An arginine and a lysine on the N(4)-acetylcytidine amidohydrolase of Serratia proteamaculans share a single partner: an aspartate on a designed antibody Fv. Every structure and effect described here comes from computer prediction, not experiment.

The target: MSREITFFSRFEQDILAGRKTITIRDASESHFQPGEVLRVSRNEDNVFFCQIEVLSVTPVRLDGLTEQHARQENMSLGELKQVIKEIYPGLDELFVITFAKR

The starting antibody: VH: EVQLVQSGAEVKKPGASVKVSCKASGYTFKFYSMHWVRQAPGQGLEWIGGILSLYGEAKYRQKFQGRVTMTADTSTSTVYMELSSLRSEDTAVYYCARQMLRGSVDSYSFNLDVWGQGTLVTVSS VL: DVQVTQSPSSLSASVGDRVTITCRSSQSLLNSNGKNKLSWYLHKPGKAPQLLIYEASNRASGVPDRFSGSGSGTDFTLTISSLQPEDFATYYCMQGYLMPLTFGQGTKVEIK

Structure prediction before any mutation:
Amino acid sequence: MSREITFFSRFEQDILAGRKTITIRDASESHFQPGEVLRVSRNEDNVFFCQIEVLSVTPVRLDGLTEQHARQENMSLGELKQVIKEIYPGLDELFVITFAKR
Amino acid sequence: EVQLVQSGAEVKKPGASVKVSCKASGYTFKFYSMHWVRQAPGQGLEWIGGILSLYGEAKYRQKFQGRVTMTADTSTSTVYMELSSLRSEDTAVYYCARQMLRGSVDSYSFNLDVWGQGTLVTVSS
Amino acid sequence: DVQVTQSPSSLSASVGDRVTITCRSSQSLLNSNGKNKLSWYLHKPGKAPQLLIYEASNRASGVPDRFSGSGSGTDFTLTISSLQPEDFATYYCMQGYLMPLTFGQGTKVEIK
């Protein structure tokens, strides 16, 4: 059975249109394999809306985040880094999951 | 340090409106949702609605639809809840509460990790 | 709407007792990524509610380890392993699976 990942519904159209192609996750969601197809559901109501194919899973440190990562999250780079510090106090390692909509 | 500070107690007559403020500090305000929860005397906790500050999009419990408006002012890091057509059963302590972020910035948990001190609203004839 | 029901509505206990409170949901709160969207709160009169447990079993920051949560799907439990004087309060579960967010009716823990 295909594994699953969720996004806020406000990102649904960006994912469907191919504008959003990355997500930044902690280790608990870092074990997907390149080539793996995931079912995507809205976080708010758990309703399936598409499938994505994992292209890569790349470890990253906070200081390795880029403007491209921030644009994908609809934030400035400064905002992205600050919110990640709020989510993950004492930050160790994050993972950039790159994907393509199927 | 994350804090939510609410406006002071209000006394209102039936049919009036009340607007309660909740000023946030210590975090990146616009990326978190704020929720409002009330407790009437002798009752449990009741969720009223929530708003995502960045987009000003609000969701309300159906029983309050048409009577409640939630707004956010990112320049002052303040959320407002306005409840109109007040009735005696609206007497309650009203709390704002921040939605906890978990996982990435594009997926959250619906848990309320920081709460304001509460605002007593009394509706009496 | 998802309903959650707590049991018991109230209980009497002494300092040092083990206390168990249950919460039952009208539908499963286990989402597709394996997380249970249930949280527990402590509430004392005149104070703001306090998050104790999120995602069924994770203690919030600063919460003593005598508090633990367990369960999955529709049946959840909050356990206080050795009740302390400051633990006499009303406890609420809340489901965060679907809006509207809904609380249990509360469980009042009183001194015996």

Numbering runs sequentially along each chain, and residues without a heavy-chain or light-chain tag belong to the target. That aspartate is heavy-chain Asp106 in CDR-H3, salt-bridged to Arg25 and Lys20. Each step mutates the parent, the best design so far.

Would passing over heavy-chain Y55D mean missing a better binder? Yes, it is predicted to bind better, and it becomes the parent. The tyrosine in CDR-H2 rests against Arg10, whereas the aspartate finds no lasting partner and heavy-chain Leu54 meets Arg10 instead. A negative charge near an arginine may help, but no salt bridge appears to explain the gain.

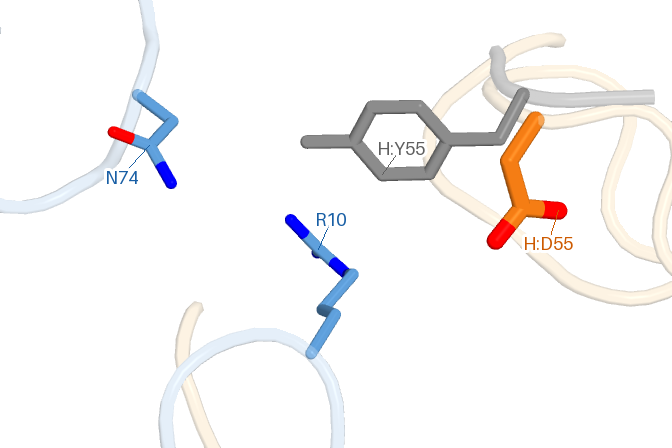
Heavy-chain Y55D beside Arg10 and Asn74, with the old side chain gray, the new one orange and target residues blue. Throughout, dashed lines are the polar contacts of just the one model drawn; the text follows the consensus of the predictions, so the two can differ.

Would you keep or drop heavy-chain Y108L and F110Y with light-chain G96S? Either way, predicted binding hardly shifts, so the parent stays. In CDR-H3, the leucine preserves the contact with Phe8 and the backbone hydrogen bond to Asn43, while the new tyrosine lies against Glu44 as the phenylalanine does. In CDR-L3, neither glycine nor serine steadily engages the target.

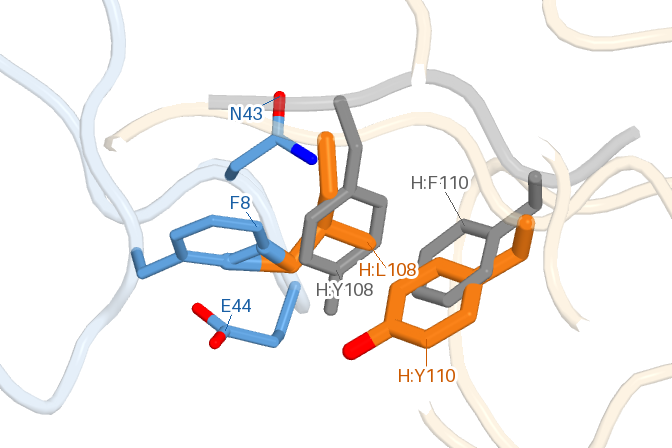
Heavy-chain Y108L and F110Y with the target's Phe8, Asn43 and Glu44.

Does pairing heavy-chain D55F with light-chain N33F sacrifice binding strength? No, predicted strength rises sharply, and both mutations carry forward. The heavy-chain phenylalanine puts a ring back against Arg10. The light-chain one, in CDR-L1, replaces an asparagine that only grazes the target and settles against Ile5, Glu29 and Phe32. Both plausibly bury nonpolar surface, though their contributions can't be separated.

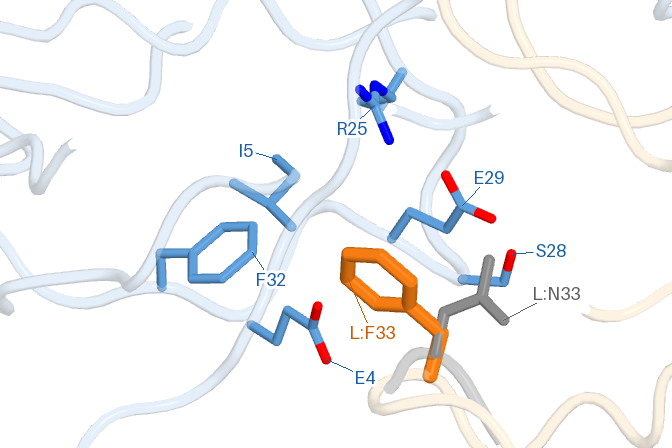
Light-chain N33F near the target's Ile5, Glu29 and Phe32, with the old binder overlaid on the new pose.

Stronger, weaker or unchanged: where do heavy-chain F55Q and V105I plus light-chain F33R land? Much weaker, by prediction, so the parent stands. Glutamine still touches Arg10, but isoleucine loses the valine's contacts with Glu73 and Val83. Arginine trades the ring's packing for a hydrogen bond to Thr6 and a salt bridge to Glu29, close to the like-charged Arg25. Lost packing and repulsion may outweigh the new bonds.

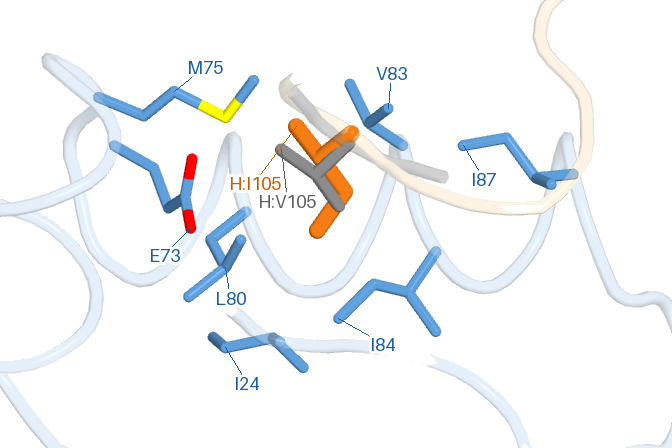
Heavy-chain V105I among the target's Glu73, Met75, Leu80, Val83 and Ile84.

Would skipping heavy-chain S104F cost us a better binder? No, modelled binding declines, and the serine stays. That CDR-H3 serine hydrogen-bonds to Arg25. Phenylalanine reaches further, touching Ile24, Ile84, Tyr88 and Leu94 among others, but heavy-chain Gly103 loses its backbone hydrogen bond to Tyr88 and heavy-chain Val105 leaves Ile84. The ring seems to make room at its neighbors' expense.

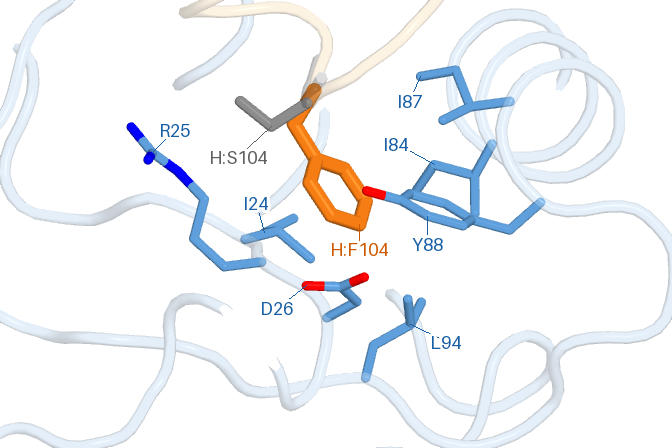
Heavy-chain S104F with the target's Ile24, Arg25, Ile84 and Tyr88.

Is heavy-chain Y108L with light-chain M99L one to keep or drop? Keep it: predicted binding improves, making this the parent. The heavy-chain leucine retains the tyrosine's contacts with Phe8 and Asn43. The light-chain leucine, in CDR-L3, holds Glu44 as methionine does, through packing and a hydrogen bond between backbones. These unchanged contacts leave the gain unexplained.

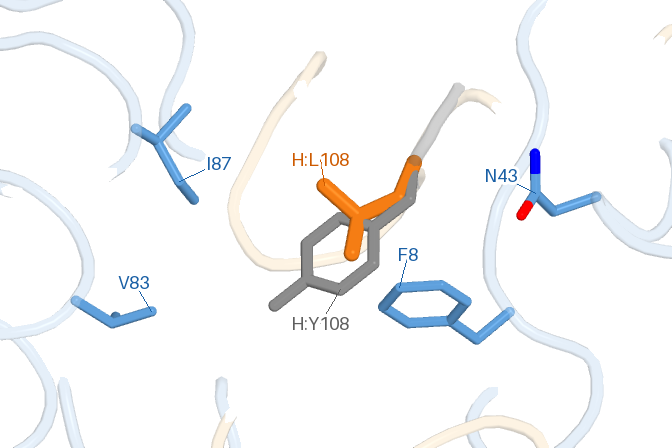
Heavy-chain Y108L beside the target's Phe8, Asn43 and Ile87.

Do heavy-chain L101R and V105F give up binding strength? Yes, the predicted loss is large, and neither is kept. Arginine retains the leucine's contact with Ile87 but not Glu86, forming no salt bridge there. Phenylalanine adds Ile24 and Ile87 to the valine's partners and loses Met75. The ring may crowd this mostly hydrophobic patch, or the new charge may sit poorly against Ile87.

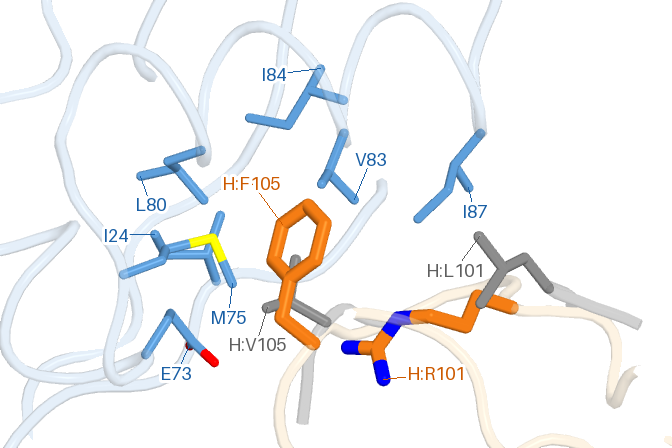
Heavy-chain L101R and V105F with the target's Ile24, Met75, Val83 and Ile87.

Which bin fits heavy-chain F110Y with light-chain K35R: stronger, weaker or no change? No real change is predicted, and the parent remains. The tyrosine keeps the ring's contact with Glu44. In CDR-L1, arginine preserves the lysine's salt bridge to Glu29 and adds a hydrogen bond to Ser28. Both conservative swaps appear to do much the same job as before.

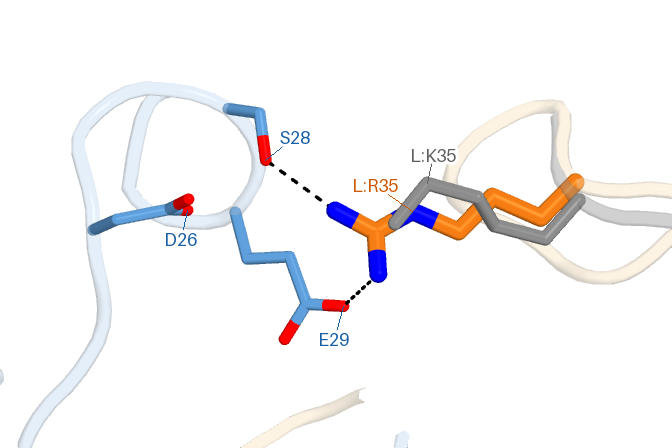
Light-chain K35R near the target's Asp26, Ser28 and Glu29.

Would discarding heavy-chain S104A and F110Y plus light-chain K35R mean missing a better binder? Yes, the trio is expected to bind better and becomes the parent. Alanine gives up the serine's hydrogen bond but still touches Arg25. The tyrosine now hydrogen-bonds to Asn43, the arginine again holds Ser28 and Glu29, and heavy-chain Glu57 gains a salt bridge to Arg10.

Only the alanine distinguishes this variant from the previous one, so it makes the difference in this background. Perhaps a small side chain with no hydroxyl to satisfy lets the loop settle better.

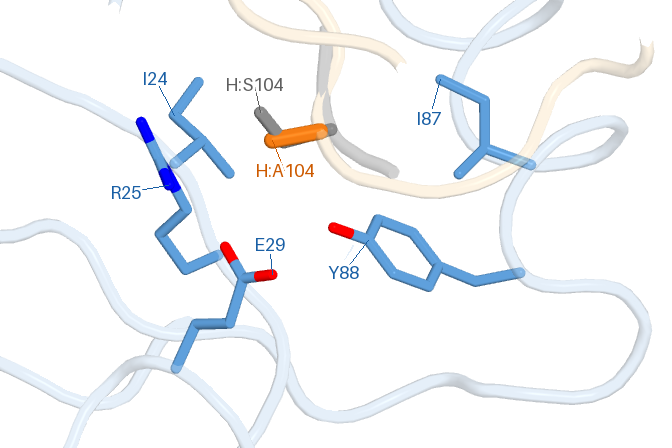
Heavy-chain S104A beside the target's Ile24, Arg25 and Tyr88.

Should heavy-chain E57D with light-chain L98I stay or go? Computed binding is about the same either way, so the parent is unchanged. The shorter acid in CDR-H2 still pairs with Arg10 and no longer sits near the like-charged Glu44. In CDR-L3, isoleucine extends the leucine's contact with Asp45 to Glu44 and Asn46. Heavy-chain Lys59, however, lets go of Ser9 and Glu44, possibly cancelling any benefit.

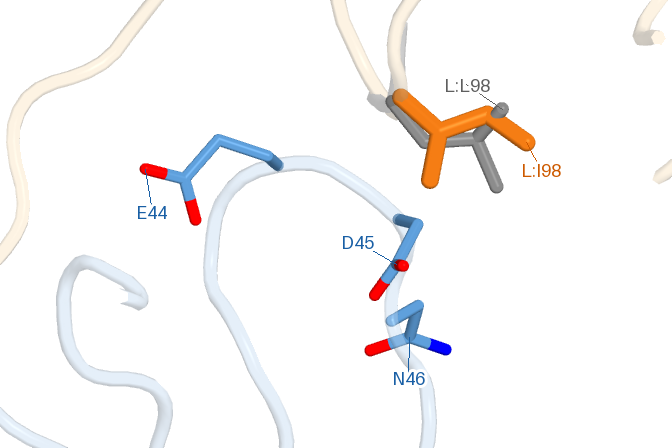
Light-chain L98I alongside the target's Glu44, Asp45 and Asn46.

Do heavy-chain G103W and light-chain Y97N cost binding strength? Yes, predicted strength falls steeply, and both are left behind. Tryptophan keeps the backbone hydrogen bond to Tyr88 and reaches Glu29, while the light-chain position only brushes the target before and after. Elsewhere, heavy-chain Glu57 loses its salt bridge. Glycine permits backbone shapes that tryptophan resists, so loop strain is possible, but neither mutation is tested alone.

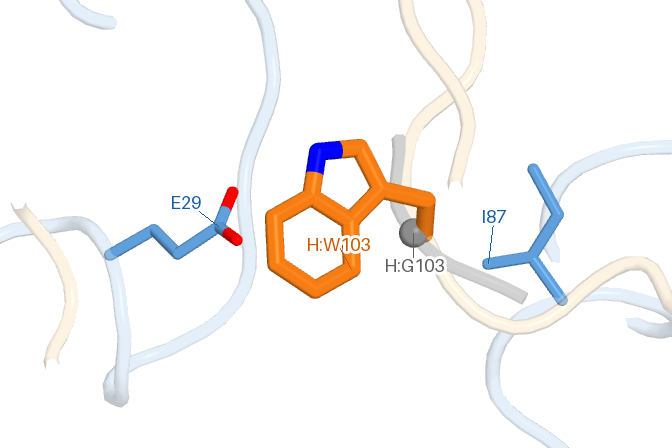
Heavy-chain G103W with the target's Glu29 and Ile87.

Is heavy-chain F55E with light-chain R35L stronger, weaker or no different? Weaker in the prediction, so the parent holds. Glutamate gives up the ring's contacts with Arg10 and Asn74 and finds no steady replacement. Leucine, unable to form the arginine's bonds to Ser28 and Glu29, merely skims Glu29. Either loss could account for the decline.

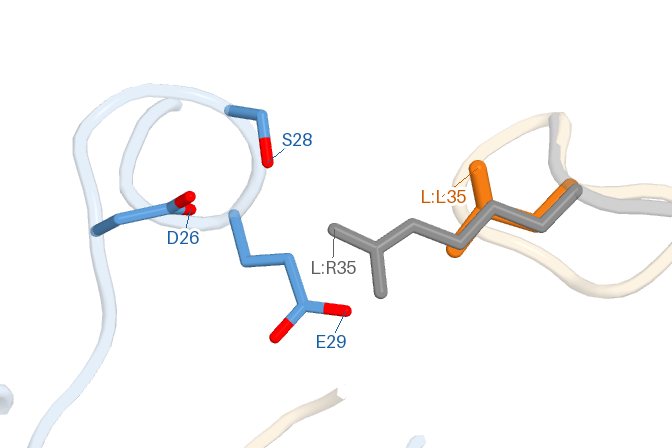
Light-chain R35L near the target's Asp26, Ser28 and Glu29.

Would leaving out heavy-chain E57Y and V105L forfeit a better binder? No, binding is predicted to decline, and both are dropped. Tyrosine touches Arg10 and hydrogen-bonds to Glu44 but cannot supply the glutamate's salt bridge. Leucine exchanges the valine's contact with Leu80 for one with Val83. The missing charge or the altered fit may be responsible.

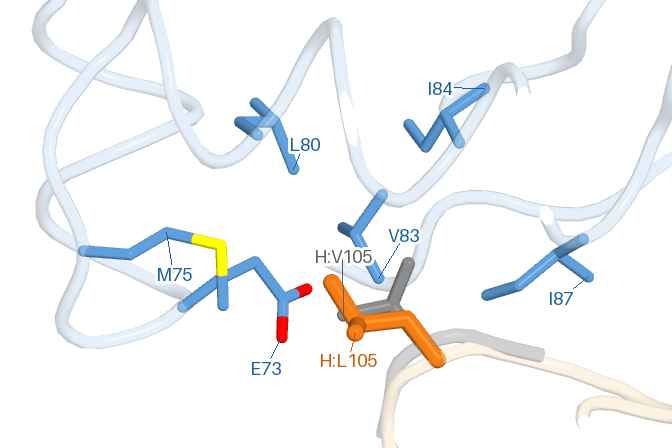
Heavy-chain V105L among the target's Met75, Leu80, Val83 and Ile87.

Would you keep or drop light-chain F33S with L99H? Drop the pair, since modelled binding suffers. Serine hydrogen-bonds to Glu29 but abandons the ring's packing against Ile5 and Phe32, while histidine preserves the leucine's contacts with Glu44. The lost ring looks the likelier cause, although the histidine may contribute.

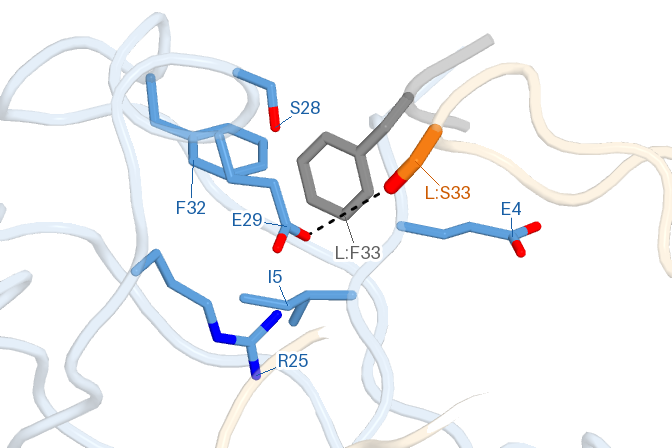
Light-chain F33S with the target's Ile5, Glu29 and Phe32.

The best design overall comes from the ninth step and is predicted to bind far better than the start. It carries heavy-chain Y55F, S104A, Y108L and F110Y, and light-chain N33F, K35R and M99L.

Its sequence: VH: EVQLVQSGAEVKKPGASVKVSCKASGYTFKFYSMHWVRQAPGQGLEWIGGILSLFGEAKYRQKFQGRVTMTADTSTSTVYMELSSLRSEDTAVYYCARQMLRGAVDSLSYNLDVWGQGTLVTVSS VL: DVQVTQSPSSLSASVGDRVTITCRSSQSLLNSFGRNKLSWYLHKPGKAPQLLIYEASNRASGVPDRFSGSGSGTDFTLTISSLQPEDFATYYCMQGYLLPLTFGQGTKVEIK

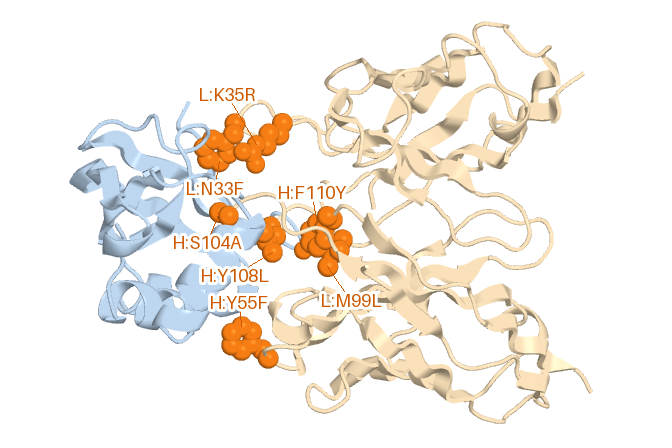
The final complex, with the target pale blue, the antibody pale orange and side chains that differ from the start as orange spheres.

So what does this target want? The predictions favor an interface centered on CDR-H3, where heavy-chain Asp106, never mutated here, pairs with Lys20 and Arg25. Beside it they favor compact residues: heavy-chain Gly103, Ala104 against Arg25, and heavy-chain Val105 against Met75 and Leu80. Every variant that enlarges one of these fares worse, though only heavy-chain S104F is tested alone.

Around that center, the favored design sets light-chain Phe33 against Ile5 and Phe32, and leucines at heavy-chain 108 and light-chain 99 against Phe8 and Glu44, respectively. It matches charges, with an acid at heavy-chain 57 for Arg10 and a base at light-chain 35 for Glu29. Heavy-chain Phe55 also meets Arg10, but the case for a ring there is less clear, since aspartate outperforms tyrosine. The predictions argue against adding bulk at the CDR-H3 tip, removing those charge pairs, or trading the light-chain phenylalanine for a polar side chain.